# Mutating a minibinder against an ASCH domain-containing protein

The target was an ASCH domain-containing protein from Alphaproteobacteria.

Target sequence: MKHLIEVYPFAYHKILGGQRKIDLRLYLKRFHNIRVGDTIEYVNAETKSCLLREVKGIALFQDFKTLIDMLPPEMIGYHDREEIRLRVERQYSKEEQQKYGVCALFIAEPETAKVVKMNFLERSA

Starting binder sequence: MEDSEDEFFRLLRRLLEARDFDEIKRALREYKNAEIRPLDLSKRRGQFMFLFRDKEGDEFALEFDKKGNVYIYRLDDDGEPQEIYKQDKKN

This is the structural model for those sequences.
Amino acid sequence: MKHLIEVYPFAYHKILGGQRKIDLRLYLKRFHNIRVGDTIEYVNAETKSCLLREVKGIALFQDFKTLIDMLPPEMIGYHDREEIRLRVERQYSKEEQQKYGVCALFIAEPETAKVVKMNFLERSA
Amino acid sequence: MEDSEDEFFRLLRRLLEARDFDEIKRALREYKNAEIRPLDLSKRRGQFMFLFRDKEGDEFALEFDKKGNVYIYRLDDDGEPQEIYKQDKKN
């Protein structure tokens, strides 16, 4: 099954470049249908470029503090945990986290799409 | 401490790479850190869970409760869990 997630250019490029292998989100109701093995189409909100990732695992936490304490910051694409904490505190209230919980999507390139993606990028360049 | 967090992530990585259920059980038995606390996401299936698939394609959910007991469910095609394993934390 394929899920569309629109992201800001900064997040898009961290995923594209491989720095973000773990994607952090509030566990909103629309994400409850994501299953391991599903495909996520990440769409750059500005350029509308897209990329595909396969969901390899899903970890659910009560809040971002717990998530950040337990997972390595480099897999999320940041230098250290404090940088991640500051960003999530600006973006999400404690009330939202308590209401929805949070998730970590473990993502990797789909095996079959790697060949197709390489050919597509070569033609687009 | 960072070592505790590294061991938890190491467990998750082993589960992501597990070939079959025997490897999943081995990873859990070798997991040494009792300091990781289960999530309390209240009432829903949204308690602390790690969803993953082994190399045979079977889908599992690992769940920790507040006492650190470990539960593993095999998920059917509709995502409904069937409990297949429970490991009590040592005192």

All structures and outcomes here were computed by a structure prediction model, not measured, and real binding may differ.

## Tyrosine in place of Phe8, phenylalanine in place of Leu16

Both mutations fell in the binder's first helix, where Phe8 rested against the target's Met70, and Leu16 against its Lys56 and Phe106. The pair was predicted to diminish binding sharply. No reliable complex emerged. The added hydroxyl or the bulkier ring may have fitted poorly, but their effects could not be separated.

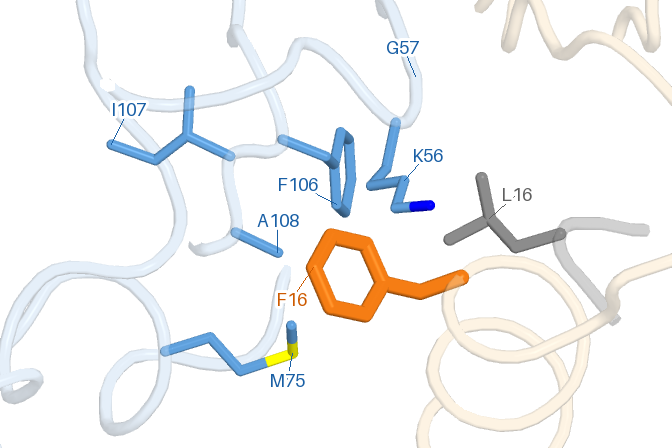
Phenylalanine in place of Leu16 near target Lys56 and Phe106, with the old side chain gray, the new one orange and target residues blue. Dashes in these pictures mark polar contacts in a single prediction; a bond that most other predictions lack is treated as absent in the text.

## Tyrosine in place of Leu16

This design changed only the leucine beside the target's Lys56 and Phe106. It ranked far lower than the parent sequence and could not be placed with confidence. The site probably suited a branched aliphatic side chain better than a large, rigid ring.

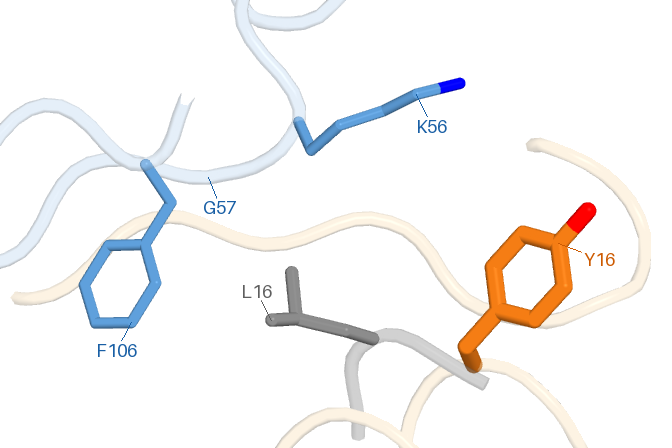
Tyrosine in place of Leu16, overlaid on the earlier pose near target Lys56, Gly57 and Phe106.

## Tryptophan in place of Gln47

Gln47, in a binder loop, only grazed the target's Leu60. With tryptophan there, predicted affinity was higher, and this design became the parent sequence. The indole lay against Leu60, probably covering nonpolar surface that glutamine had left exposed.

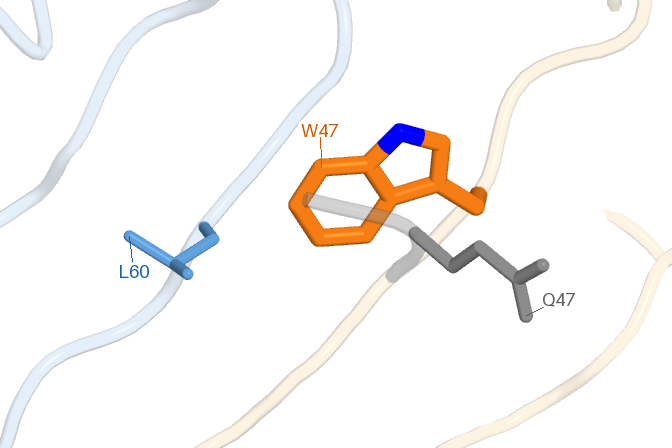
Tryptophan in place of Gln47 beside target Leu60, with the old binder overlaid on the new pose.

## Leucine in place of Phe50

From the binder's first strand, Phe50 covered the target's Gly57, Ile58, Ala59 and Phe106. Leucine underperformed badly in silico, leaving the binding mode uncertain. Although hydrophobic, it probably lacked the broad, flat face needed to cover this patch.

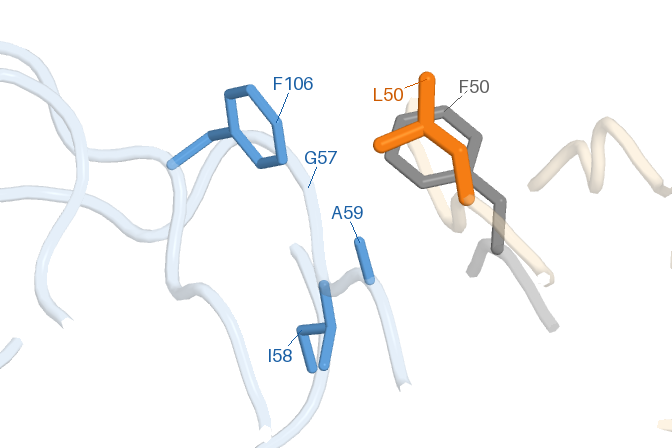
Leucine in place of Phe50, with target Gly57, Ile58, Ala59 and Phe106.

## Tryptophan in place of Phe48, phenylalanine in place of Leu51

On the same binder strand, Phe48 contacted the target's Ala59 and Phe61, while Leu51 touched Ile58 and hydrogen-bonded to it, backbone to backbone. Together the mutations were expected to reduce affinity greatly.

Trp48 lost the old contacts and merely brushed the target's Leu60. Phe51 kept its hold on Ile58 and added Leu60, and binder Leu12 reached target Phe106. The loss at position 48 was the likelier cause, though neither mutation was tested alone.

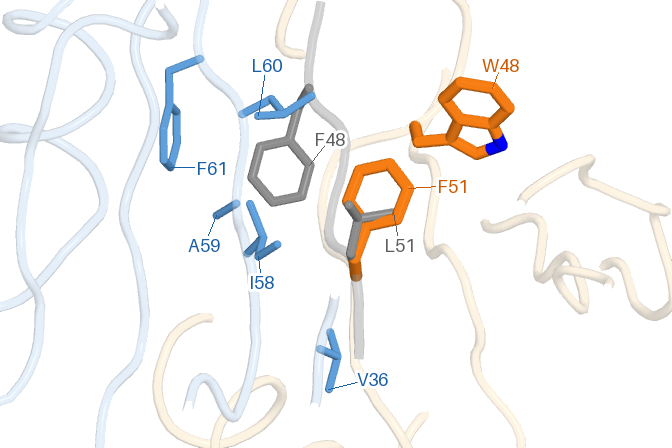
Tryptophan in place of Phe48 and phenylalanine in place of Leu51, along target Ile58 to Phe61.

## Methionine in place of Glu59, tyrosine in place of Asp78

Glu59, on the binder's second strand, formed a salt bridge with the target's Arg35, which the loop residue Asp78 scarcely reached. Predicted affinity was much lower for this design. Met59 made no lasting contact, and Tyr78 remained marginal. Losing the charge pair was a plausible cause, although the tyrosine may have contributed.

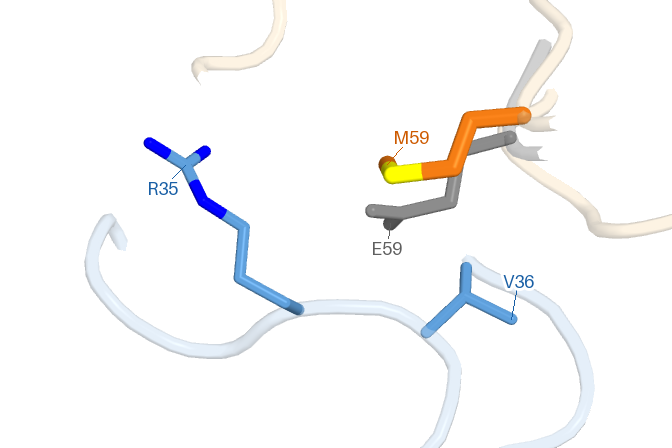
Methionine in place of Glu59, near target Arg35 and Val36.

## Arginine in place of Glu59

Here the binder's salt-bridge partner for target Arg35 was reversed in charge. The design ranked far lower, with no trustworthy pose. Arginine, like methionine, could not pair with Arg35 and might also have repelled it, suggesting that this position needed an acid.

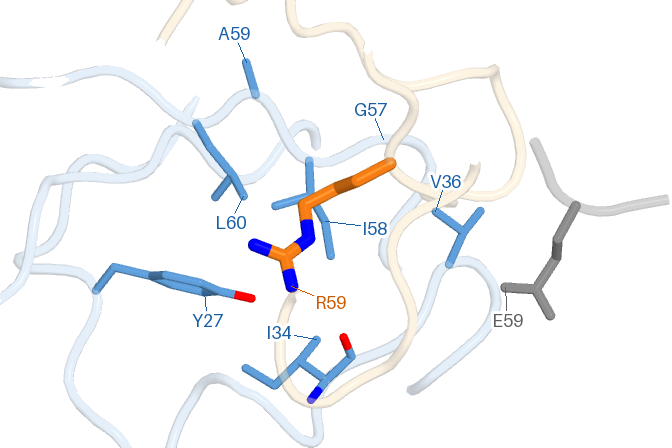
Arginine in place of Glu59, overlaid on the earlier pose near target Tyr27, Ile34, Val36 and Ile58.

## Proline in place of Phe48

The binder's Phe48 lay on target Ala59 and Phe61, next to the backbone hydrogen bond between binder Met49 and target Leu60. Proline was predicted to diminish binding severely, and the model found no convincing complex. It removed the aromatic ring and, with its constrained backbone, may also have distorted the strand.

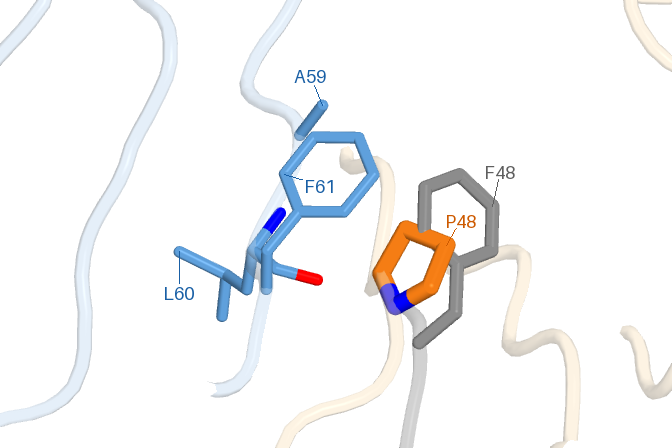
Proline in place of Phe48, overlaid on the earlier pose beside target Ala59, Leu60 and Phe61.

## Glutamate in place of Leu16, isoleucine in place of Leu39

Leu16 touched the target's Lys56 and Phe106, while Leu39, in the binder's third helix, touched its Met70. In silico, this design underperformed by a wide margin and gave no dependable pose. A carboxylate beside Phe106 may have been costly despite the nearby lysine, but the isoleucine could not be ruled out.

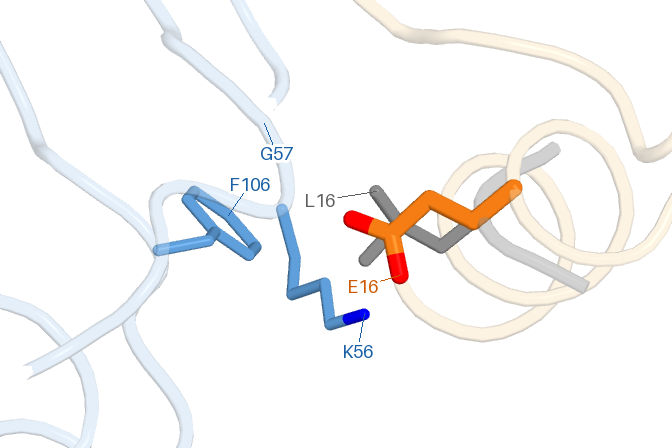
Glutamate in place of Leu16, near target Lys56, Gly57 and Phe106.

## Asparagine in place of Phe9

Phe9, in the binder's first helix, nestled among the target's Pro72, Met75 and Phe106. Asparagine was expected to reduce affinity steeply, and the binder's placement became unreliable. A small, polar amide probably could not fill this hydrophobic site.

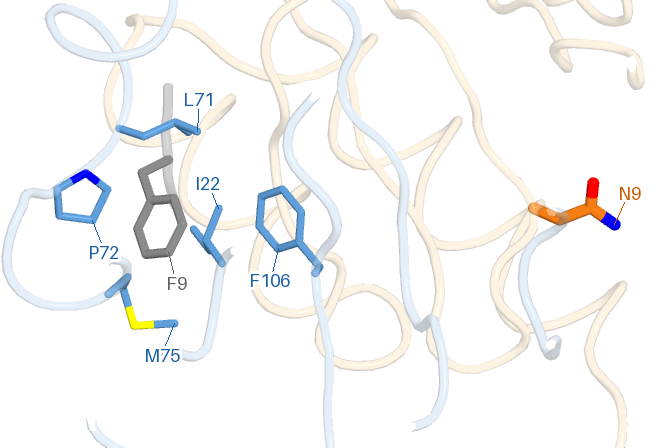
Asparagine in place of Phe9, overlaid on the earlier pose among target Ile22, Leu71, Pro72, Met75 and Phe106.

## Glutamate in place of both Phe8 and Asp78

The binder's Phe8 leaned on target Met70, and its Asp78 lay at the fringe of target Arg35. The design ranked far below the parent sequence.

Both glutamates kept those contacts, while binder Trp47 and Phe48 gained target Thr66 and Met70, respectively. The contacts therefore did not explain the drop. A charge against Met70 may have been unfavorable, but that mutation was not isolated.

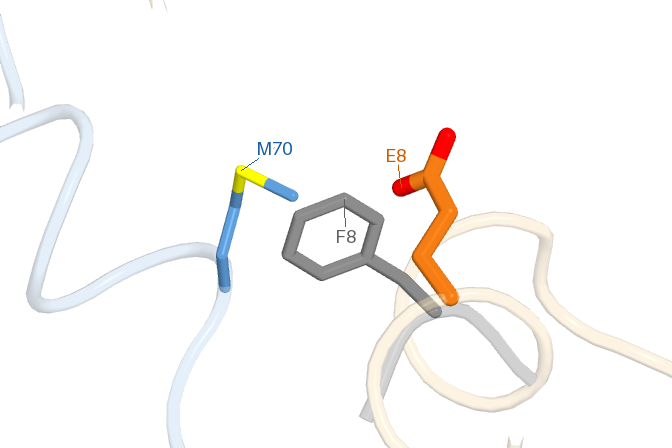
Glutamate in place of Phe8, beside target Met70.

## Tyrosine in place of Leu51

The binder's Leu51 met target Ile58 through both its side chain and a backbone hydrogen bond. Tyrosine was predicted to boost binding, and this design became the parent sequence.

Tyr51 preserved both interactions and extended to target Leu60. Binder Trp47 gained target Phe61 and Gln62, although binder Arg44 approached the like-charged target Lys65. Wider nonpolar coverage probably helped. Phe51 had made the same contacts as Tyr51, which strengthened the suspicion that Trp48 caused that earlier decline.

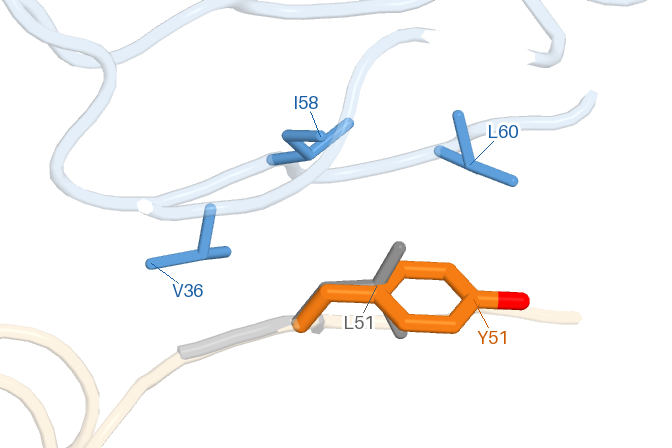
Tyrosine in place of Leu51, with target Val36, Ile58 and Leu60.

## Glutamate in place of Asp77

Asp77, in a binder loop, hydrogen-bonded through its backbone to the target's Arg35. Lengthening the side chain made predicted affinity much lower. The hydrogen bond survived, and binder Arg44 moved away from target Lys65, but binder Trp47 lost target Leu60. The local contacts offered no explanation; aspartate may have helped shape the loop.

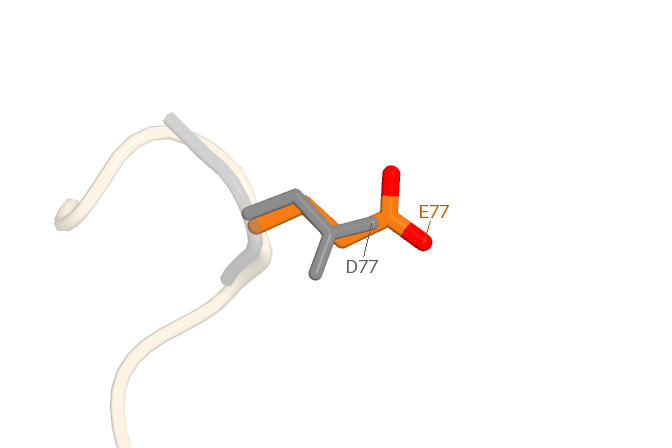
Glutamate in place of Asp77, with no target residue close enough to be drawn.

## Lysine in place of Met49

Met49, on the binder's first strand, lay against target Leu60 and shared a backbone hydrogen bond with it. Lysine ranked about level and was not kept. Both interactions persisted, and binder Glu5 gained target Met70. Lysine's long aliphatic stem probably stood in for methionine.

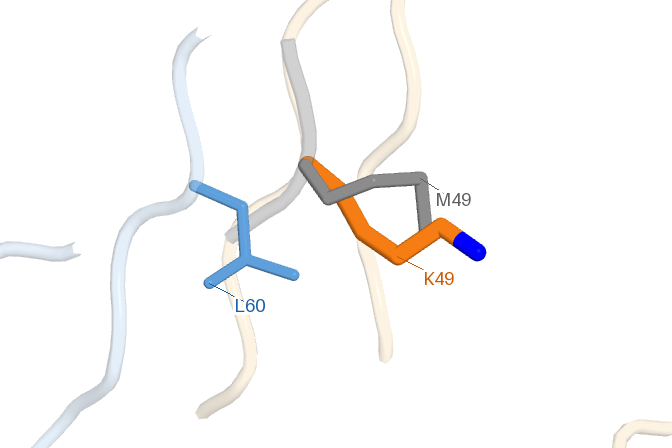
Lysine in place of Met49, beside target Leu60.

## Isoleucine in place of Pro38

Pro38, in the binder's third helix, had no consistent contact with the target. Predicted affinity was essentially unchanged, so the parent sequence stayed.

Ile38 made no steady contact either. Binder Arg45 gained target Thr66 and a backbone hydrogen bond to Gln62, while binder Phe9 lost target Leu71 and binder Arg44 left target Lys65. These shifts were apparently minor or offsetting.

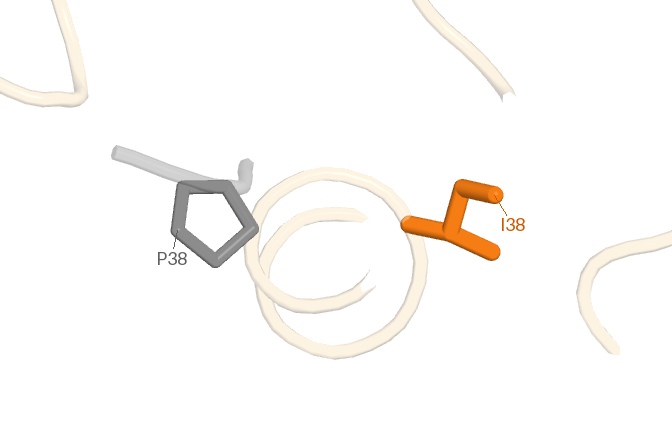
Isoleucine in place of Pro38, with the old binder overlaid on the new pose and no target residue close enough to be drawn.

## Phenylalanine in place of Asp6, valine in place of Arg45

Asp6, in the binder's first helix, had no stable target contact, and Arg45, in its third, only skimmed the target's Gln62. This design outperformed the parent sequence in silico and replaced it.

Phe6 formed no lasting contact, whereas Val45 settled against target Phe61 and Met70. Binder Glu5 and Arg44 also reached Met70, and Arg44 left target Lys65. Added hydrophobic contact and reduced repulsion were plausible reasons, but neither mutation could be credited alone.

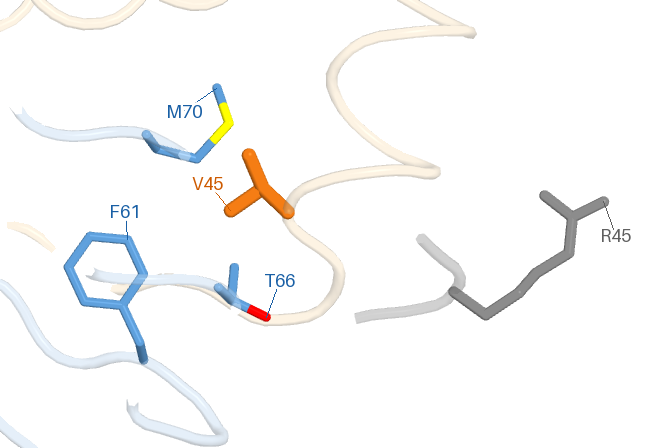
Valine in place of Arg45 near target Phe61, Thr66 and Met70, with the old binder overlaid on the new pose.

## The resulting design

The best design carried Phe6, Val45, Trp47 and Tyr51. It ranked far higher than the starting binder, with a confidently predicted interface.

Final binder sequence: MEDSEFEFFRLLRRLLEARDFDEIKRALREYKNAEIRPLDLSKRVGWFMFYFRDKEGDEFALEFDKKGNVYIYRLDDDGEPQEIYKQDKKN

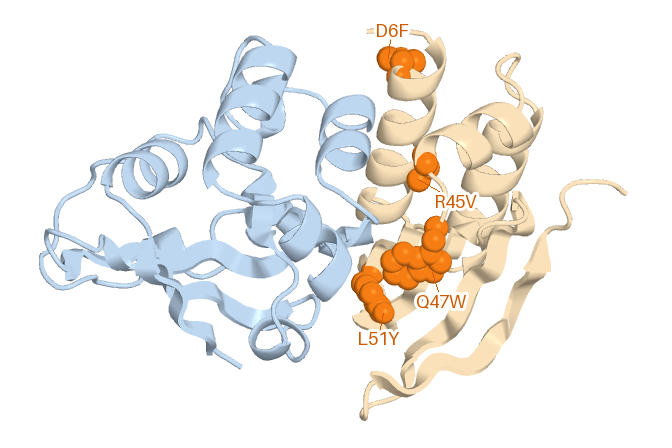
The whole final complex, with the target pale blue, the binder pale orange and the mutated side chains as orange spheres.

## What the predictions favored

The predictions favored a binder strand paired with target Ile58 and Leu60 through the backbones of binder positions 51 and 49. Around it, they favored phenylalanine at binder positions 48 and 50, tryptophan at 47 and tyrosine at 51, together covering the target from Gly57 to Gln62. Position 49 tolerated methionine or lysine.

Binder Phe9 and Leu16 suited the hydrophobic surface around target Phe106. Binder Phe8 and Val45 covered target Phe61 and Met70, though the evidence for each came from paired mutations. Near target Arg35, the predictions favored keeping the binder's acidic Glu59 and short Asp77, while binder Arg53 hydrogen-bonded to the backbone of target Val36.

The binder changes to avoid were a small polar residue at 9, tyrosine at 16, proline at 48, a smaller side chain at 50, a positive charge at 59 and a longer acid at 77. Extra bulk was favored where it extended onto nearby nonpolar surface while preserving existing contacts.